Target, a response regulator from Alicyclobacillus (possibly just one domain of it): MIRILLVDDSRETLDVLALQYGACPDCEVVAGVSSAEEAWAVLAAHQVDLVSIDIQLEGSCGLELCREIGMRYPDVFRVICSLDGSDAARSAAHAAGADLFLAKPVHTKDVEIVVRACRSGSTHEWNRREAAVWLARVERGSSRSLTHLNVAGRQQR

Starting design, a 65-residue minibinder: VDDDFDERFKRAFEKLIYRLAARRFKGRGDRRFRRRLRRRLRRAGNRDELVDVLDEVYAFLFRRR

Predicted complex (target, then binder):
Amino acid sequence: MIRILLVDDSRETLDVLALQYGACPDCEVVAGVSSAEEAWAVLAAHQVDLVSIDIQLEGSCGLELCREIGMRYPDVFRVICSLDGSDAARSAAHAAGADLFLAKPVHTKDVEIVVRACRSGSTHEWNRREAAVWLARVERGSSRSLTHLNVAGRQQR
Amino acid sequence: VDDDFDERFKRAFEKLIYRLAARRFKGRGDRRFRRRLRRRLRRAGNRDELVDVLDEVYAFLFRRR
Repeated sequence: MIRILLVDDSRETLDVLALQYGACPDCEVVAGVSSAEEAWAVLAAHQVDLVSIDIQLEGSCGLELCREIGMRYPDVFRVICSLDGSDAARSAAHAAGADLFLAKPVHTKDVEIVVRACRSGSTHEWNRREAAVWLARVERGSSRSLTHLNVAGRQQR
Repeated sequence: VDDDFDERFKRAFEKLIYRLAARRFKGRGDRRFRRRLRRRLRRAGNRDELVDVLDEVYAFLFRRR
């Protein structure tokens, strides 16, 4: 069960995203909130595996919230969701430590990709370093990913 | 399984649409969209059709921002 927190200052967006994530197997949206303060309250009170954060939050910055969640809750998978899909916005999200970036309007098939990326660690003990490398390879095509993937039965170079 | 998911998801989605219609899509220009959504929800027979309706709702909400 992947437990999901949604942070967006639009109630309509929260309702639609909750249904999109709820359409994914073994997902539960535990809360949809409209402020960083509410997000902290949920993180303190509930087990959260994935947080989706709007960049534009009333009274605060979603990128700052993303960075702070990473410092306080390093095992939480972080998604930035933004109206601005530019390379600059994506770069800012990655600099804030987001694991993935979604441009609005969000399609359910993109949510499925996010959930699969989160689930690939399969437990709350997912190694943050491996997740960041995997997403960097998928998201950016980074040459800074693992030099050579070493899995059971693999060859070293 | 997908079958169990479809029925509970469908009922929850219908409730969301009626709530959105009451709050956000209540203008005369939105009446045709609301009727079409209700019809599509009633006729949806599988998860993929429900997901298509959900994604269309989000696209419509995005355009209305």

The site has two parts. One is a target helix that exposes a greasy patch at V16 and L19, with the acidic E12 and D15 to one side and Q20 and A23 to the other. The second is the target's neighbouring stretch from K104 to T108, mostly loop, with L83 nearby. The binder lays its first helix along the target helix, while its third helix spans both parts. All structures and binding changes described here are a model's predictions, not laboratory observations.

Each mutant is made from the working design, the best sequence so far, and is compared with it.

If V57→I/Y58→L goes ahead, the starting design is predicted to remain the better binder. In the binder's third helix, V57 only grazes target V16, but Y58 reaches across target T13, V16, P105 and V106. The mutant cannot be placed reliably, so its contacts are unknown. A shorter, forked leucine may fail to bridge the two parts of the site, although the extra bulk at 57 could also matter.

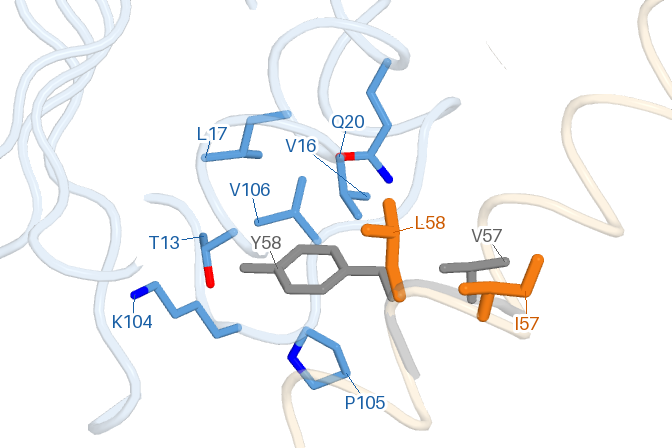
Y58→L and V57→I near target T13, V16, P105 and V106, with the mutant laid onto the earlier design's pose, old side chains in gray, new ones in orange and target residues in blue. Each close-up shows one of several predicted models, with close polar atoms joined by dashes; a bond that most other predictions lack is treated as absent in the text.

F13→I/Y58→M probably leaves the binder holding the target far more tightly, the model predicts. M58 keeps the tyrosine's contacts with target V16, P105 and V106, and trades T13 for L17. A slender, flexible methionine plausibly settles into this hydrophobic groove better than a rigid ring. In the first helix, I13 only brushes target L19, where F13 rested firmly. Binder R47 also loses its hydrogen bond to the backbone of target A23 and its salt bridge to target E112. The two replacements cannot be credited separately, and both enter the working design.

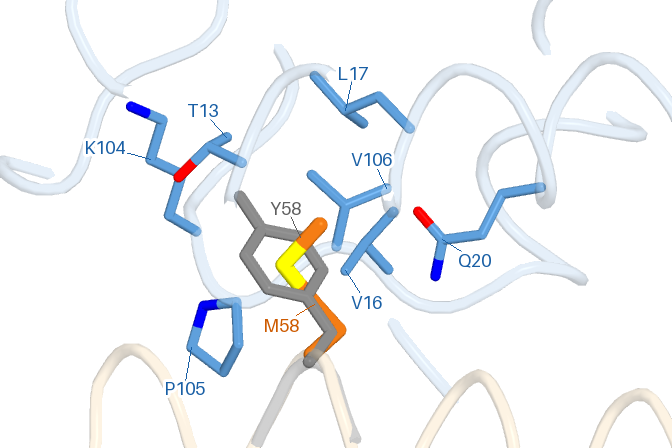
Y58→M among target T13, V16, L17, P105 and V106.

F9→A/R47→N seems to hurt predicted binding badly. F9, in the binder's first helix, covers target L19 and A23, whereas alanine makes no lasting contact. N47, in the third helix, loses the arginine's faint touch on target A23. Since R47 now contributes so little contact, removal of the aromatic ring is the likelier cause. The mutant is dropped.

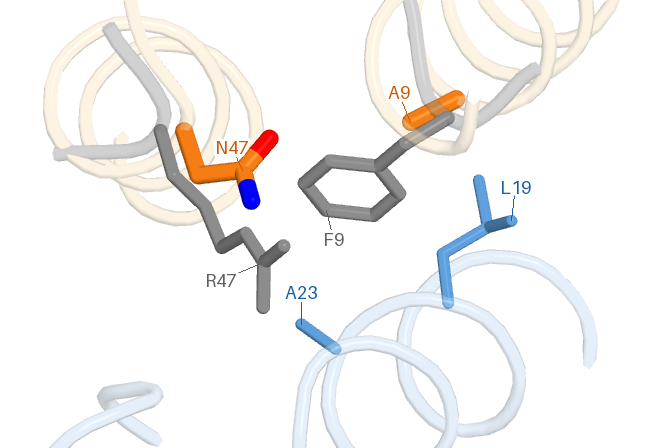
F9→A and R47→N beside target L19 and A23.

Per the model, R47→E/A59→P probably lowers affinity sharply. The old residues are both marginal, with R47 skimming target A23 and A59 skimming target P105, yet the mutant has no dependable docking position. Proline lacks a backbone amide hydrogen and may kink the third helix right beside M58. The charge reversal at 47 might also be unwelcome near target E112. Neither replacement is kept.

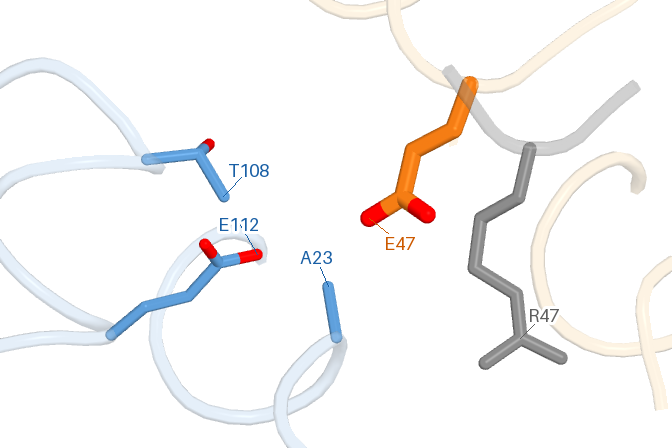
R47→E with target A23, T108 and E112.

With A12→I/M58→L, the working design is expected to stay much the better binder. A12, in the first helix, lies against target L19, and M58 fills the groove formed by target V16, L17, P105 and V106. The model cannot settle on a complex for the mutant. Leucine at 58 has now appeared in two losing mutants with different partners, which suggests that hydrophobicity alone is not enough there and that shape matters.

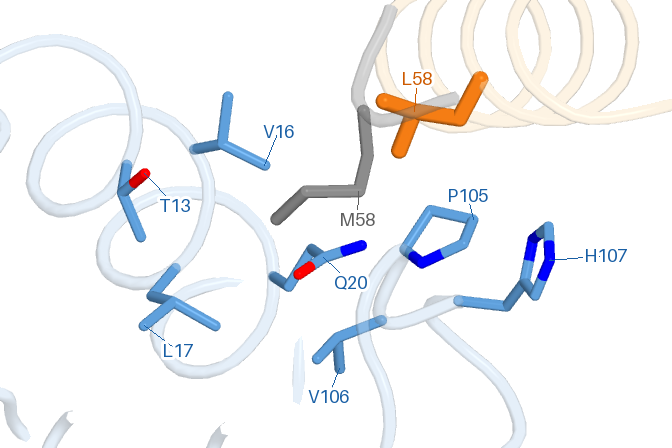
M58→L among target V16, L17, P105 and V106.

F9→Q/R23→N probably leaves the binder attached less tightly in the model. Q9 forms a hydrogen bond to the backbone of target G22 but gives up the ring's cover of target L19 and A23. Further along the first helix, the short, neutral N23 hardly reaches target E12, with which R23 formed a salt bridge. Binder R47 regains its bond to the backbone of target A23, but the new hydrogen bonds apparently do not repay the losses. The working design stands.

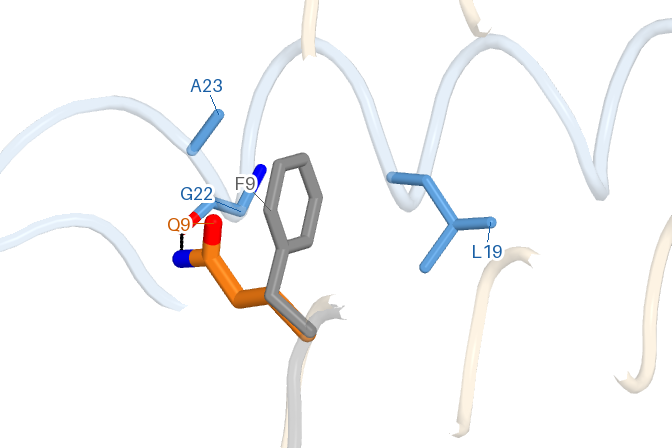
F9→Q next to target L19, G22 and A23.

A12→Q/V51→I/F62→T seems to help predicted binding. Q12 still lies against target L19 and I51 against target T108, each offering a larger side chain to the same partner. Near the end of the third helix, T62 keeps target K104 and P105 but lets go of T13 and L83, which F62 also reached. Binder M58 meanwhile gains target T13 and loses P105. Replacing the bulky ring may let the helix seat differently, though the contacts do not single out a cause. All three replacements are carried forward.

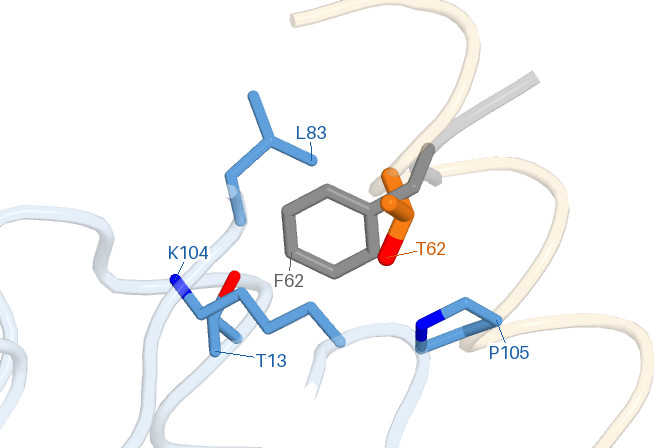
F62→T near target T13, L83, K104 and P105.

According to the model, Q12→D/A59→G probably does not alter affinity. D12 meets target L19 as glutamine did, and G59 stays just within reach of target P105. At the binder's tail, R65 gains a salt bridge to target D8 but also approaches the like charge of target K104, effects that may cancel. With no clear gain, the working design keeps Q12 and A59.

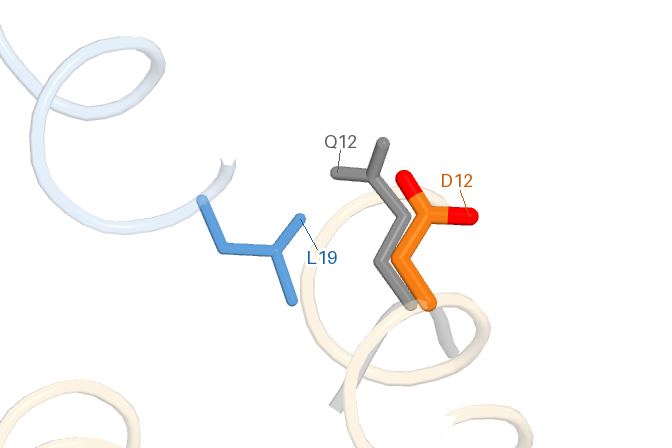
Q12→D beside target L19.

If L16→I/D55→E is adopted, the mutant is predicted to fall behind the working design. In the third helix, D55 hydrogen-bonds to target Q20 and to both the side chain and backbone of target T108, while resting against H107 and T108. Glutamate keeps the T108 bonds and adds one to H107, but loses Q20, so its extra methylene may overshoot the best geometry. In the first helix, I16 keeps target V16 but exchanges L19 for the less suitable, charged D15. Either change could explain the decline, and neither is retained.

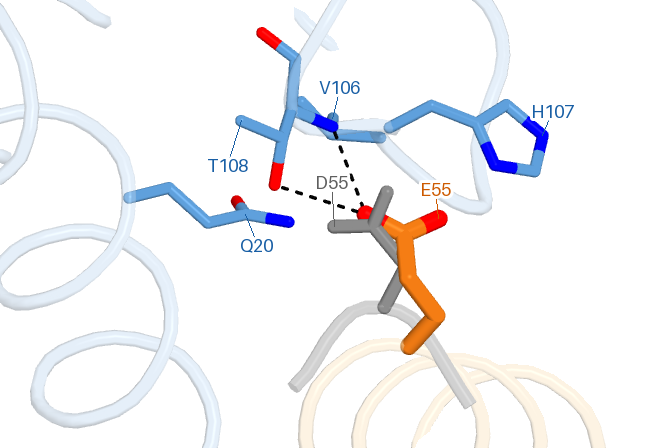
D55→E with target Q20, V106, H107 and T108.

R23→K/D55→H/A59→Y probably leaves a far weaker binder, by the model's estimate. H55 touches target H107 but makes none of the aspartate's hydrogen bonds. K23 stays positive yet loses steady contact with target E12, perhaps because lysine is shorter and lacks arginine's broad guanidinium group. Y59 presses against target P105, and binder F5, M58 and T62 pick up contacts too. That added packing appears to be a poor exchange for the polar anchors, and the mutant is set aside.

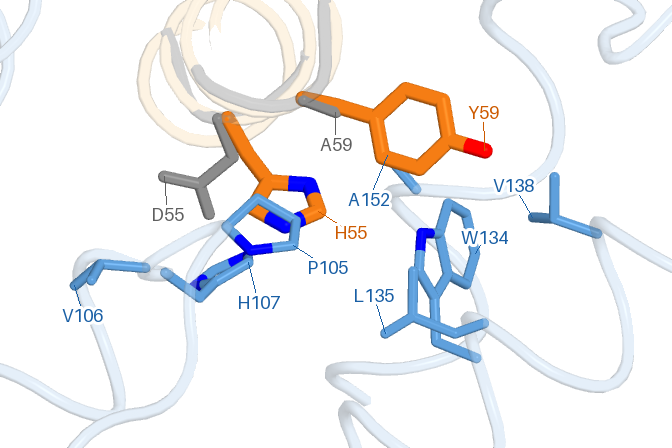
D55→H and A59→Y with target P105, V106, H107, W134 and L135, the old binder laid onto the new pose.

L20→S/R24→K/L54→Y appears very damaging to predicted binding. In the first helix, L20 rests on target E12 and R24 grazes it. L54 sits at the heart of the interface, against target V16, L19 and Q20. No trustworthy pose emerges for the mutant. Tyrosine may be too large for the space at 54, and serine removes hydrophobic bulk at 20, but their effects cannot be separated. The working design is unchanged.

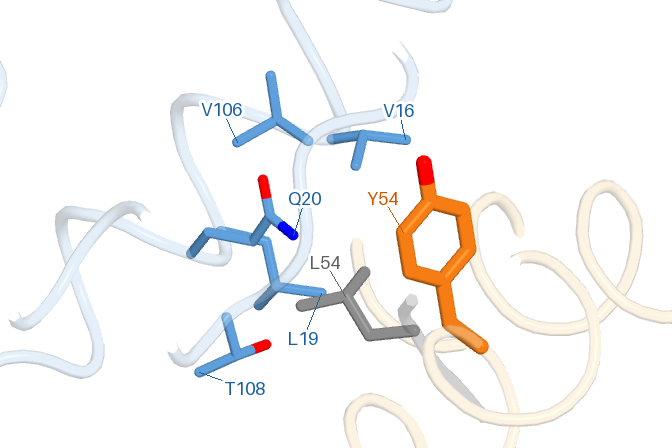
L54→Y facing target V16, L19 and Q20.

The model indicates that I13→L/L16→Y probably cuts affinity steeply. L13 touches target L19 as lightly as isoleucine did. Y16 retains the leucine's contacts with target V16 and L19, adds D15, and hydrogen-bonds to the backbone of target E12. Binder R47 and L61 also gain contacts, while L20 loses target E12. The ring may be crowding its surroundings, since the longer list of contacts does not itself explain such a drop. Both replacements are discarded.

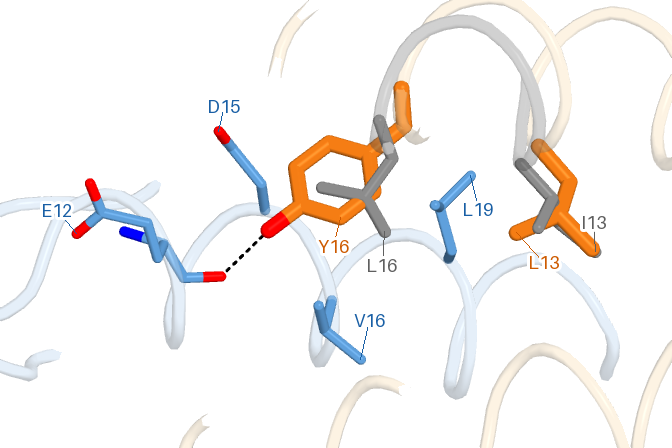
L16→Y and I13→L along target E12, D15, V16 and L19.

Should L20→F/L54→I go ahead, the working design is expected to bind better than the mutant. F20 keeps target E12 and extends to V16. I54 keeps target L19 and Q20 but loses V16, plausibly because isoleucine carries its branch closer to the backbone. Neither the ring's new contact nor a salt bridge from binder R65 to target D9 seems to compensate. L20 and L54 stay.

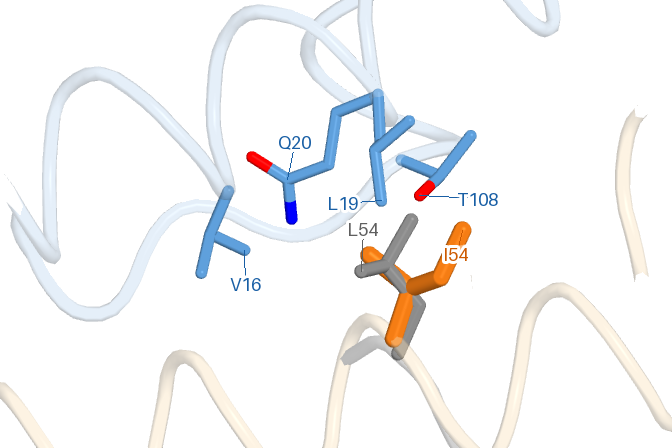
L54→I among target V16, L19, Q20 and T108.

D55→Y/T62→I probably leaves the binder with a much looser predicted hold. The mutant's placement is too uncertain to read contacts from. Tyrosine is unlikely to reproduce the compact hydrogen bonding of D55 to target Q20 and T108, which fits the earlier results at this position. Isoleucine also removes the hydroxyl from T62, beside target K104 and P105, with an unknown share in the result. Neither goes forward.

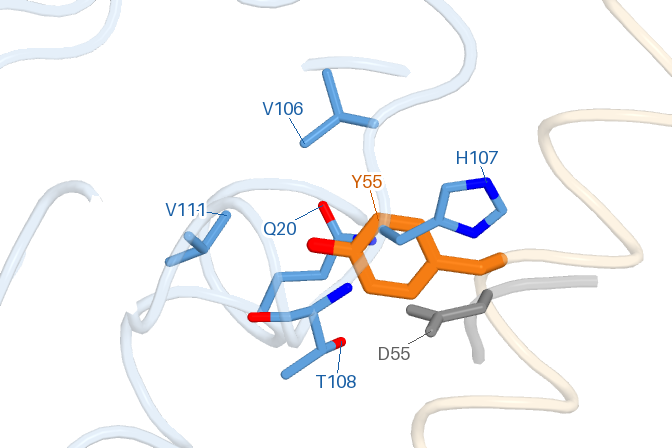
D55→Y near target Q20, H107 and T108, with the mutant laid onto the earlier design's pose.

A59→V/L61→V seems not to matter for predicted binding. V59 makes fuller contact with target P105 than alanine does, and binder M58 regains that proline too. V61, late in the third helix, meets target E12 just as leucine did. Both positions appear to tolerate modest changes in size without rewarding them, so the working design remains as it is.

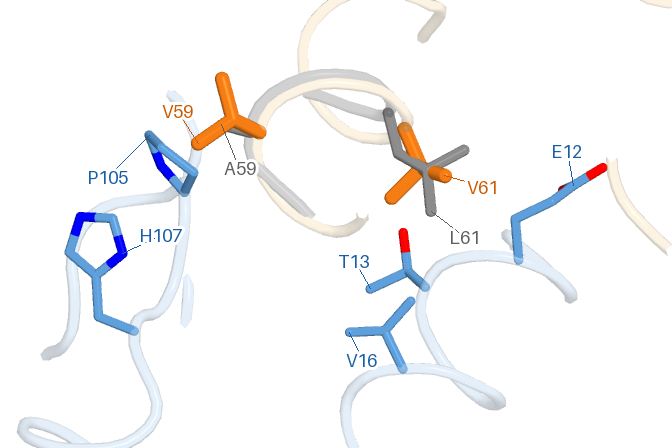
L61→V and A59→V near target E12, T13, V16 and P105.

Per the model, F9→L/Q12→M/D55→S probably brings a large loss of affinity. The model finds no convincing arrangement of the two chains. Leucine offers less surface than F9 to target L19 and A23, and serine is probably too short to link target Q20 and T108 as D55 does. The effect of methionine at 12, where glutamine lies against target L19, is hidden among these changes. The mutant is dropped.

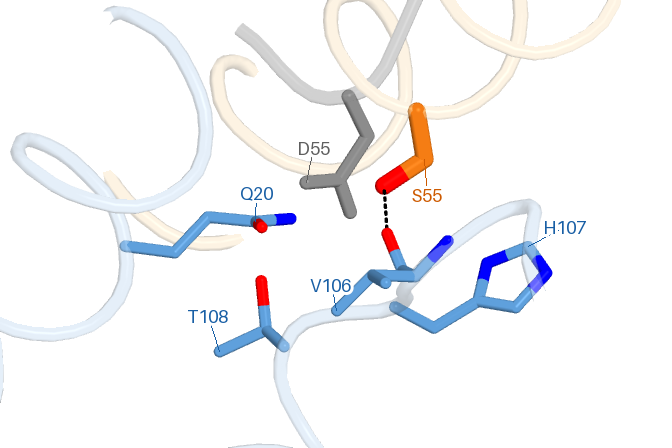
D55→S with target Q20, V106, H107 and T108.

If L16→F/R24→K is made, the working design is predicted to keep its lead. F16 holds target V16 and L19 and spreads onto D15. K24 lies more fully against target E12 than arginine did, and binder R47 renews its contact with target A23. These gains do not explain the decline. However, isoleucine, tyrosine and phenylalanine at 16 all add target D15 and all occur in losing mutants, hinting that a bulky side chain against this carboxylate is unfavorable.

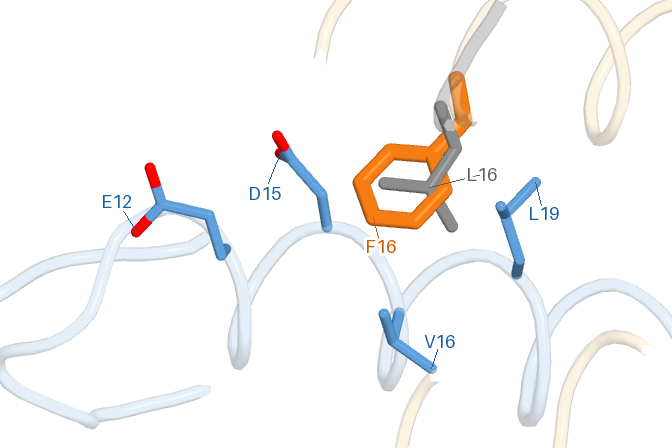
L16→F over target E12, D15, V16 and L19.

R31→K/R65→Q probably leaves the binder gripping more tightly, as computed. Position 31, in the second helix, has no lasting target contact with either residue. At the tail, R65 skims target L83, while Q65 lightly touches target T13, L83 and K104. Removing a positive charge near K104 may ease repulsion, but such faint contacts make this a tentative explanation. Both replacements join the working design.

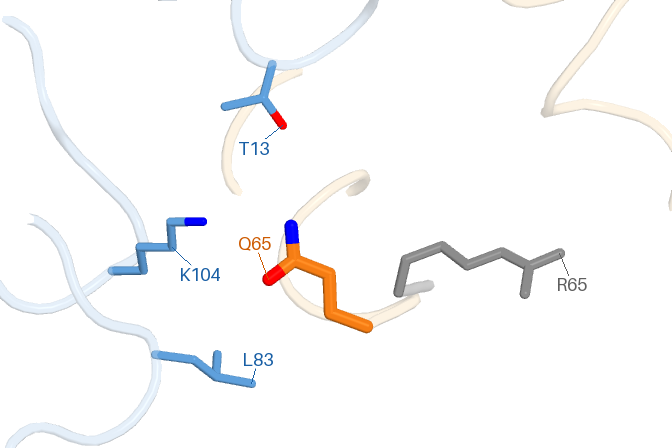
R65→Q near target T13, L83 and K104.

D3→T/L61→V appears to make no difference to predicted binding. Position 3, at the start of the first helix, makes no steady target contact before or after. V61 again preserves the contact with target E12, and binder F5 gains target A23 without evident benefit. Neither replacement is kept.

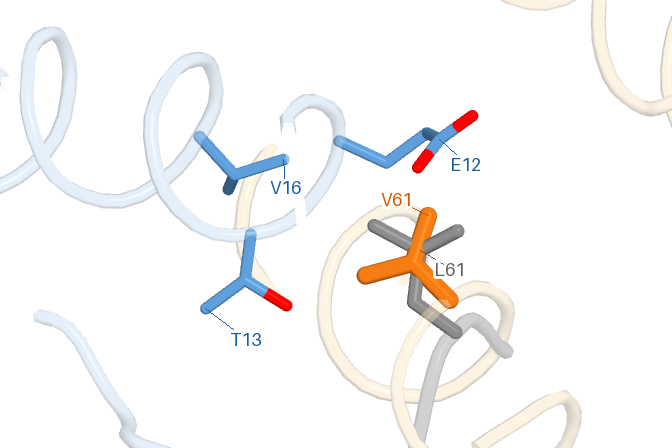
L61→V beside target E12, T13 and V16.

The best design overall carries A12→Q/F13→I/R31→K/V51→I/Y58→M/F62→T/R65→Q. It is predicted to bind far better than the starting design, and its interface is modelled with confidence.

Final design: VDDDFDERFKRQIEKLIYRLAARRFKGRGDKRFRRRLRRRLRRAGNRDELIDVLDEVMAFLTRRQ

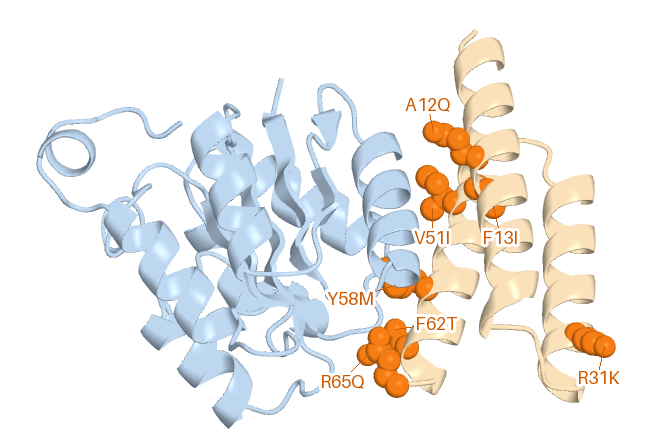
The whole final complex, with the target in pale blue, the binder in pale orange and the side chains that differ from the start as orange spheres.

For this target, the predictions favor a closely fitted hydrophobic core with polar anchors at its edges, although every replacement was tested alongside others. The core is binder F9 over target L19 and A23, leucines at 16 and 54 on the patch around target V16, and a flexible methionine at 58 against target T13, V16 and L17. One anchor is the short carboxylate of binder D55, bonded to target Q20 and T108. The other is a set of arginines facing the target's acids: R23 and, in the final model, R24 pair with target E12, and R19 with target D15. Binder L20 adds packing beside target E12.

Around the rim, the favored design has glutamine at 12, isoleucine at 51, a small threonine at 62 and a neutral residue at 65, while positions 59 and 61 allow some freedom. The predictions argue against aromatic rings at 16 or 54, leucine at 58, proline within the third helix, and giving up F9, R23 or D55. They also caution against chasing extra contacts, since several mutants touch the target in new places yet are predicted to bind less well.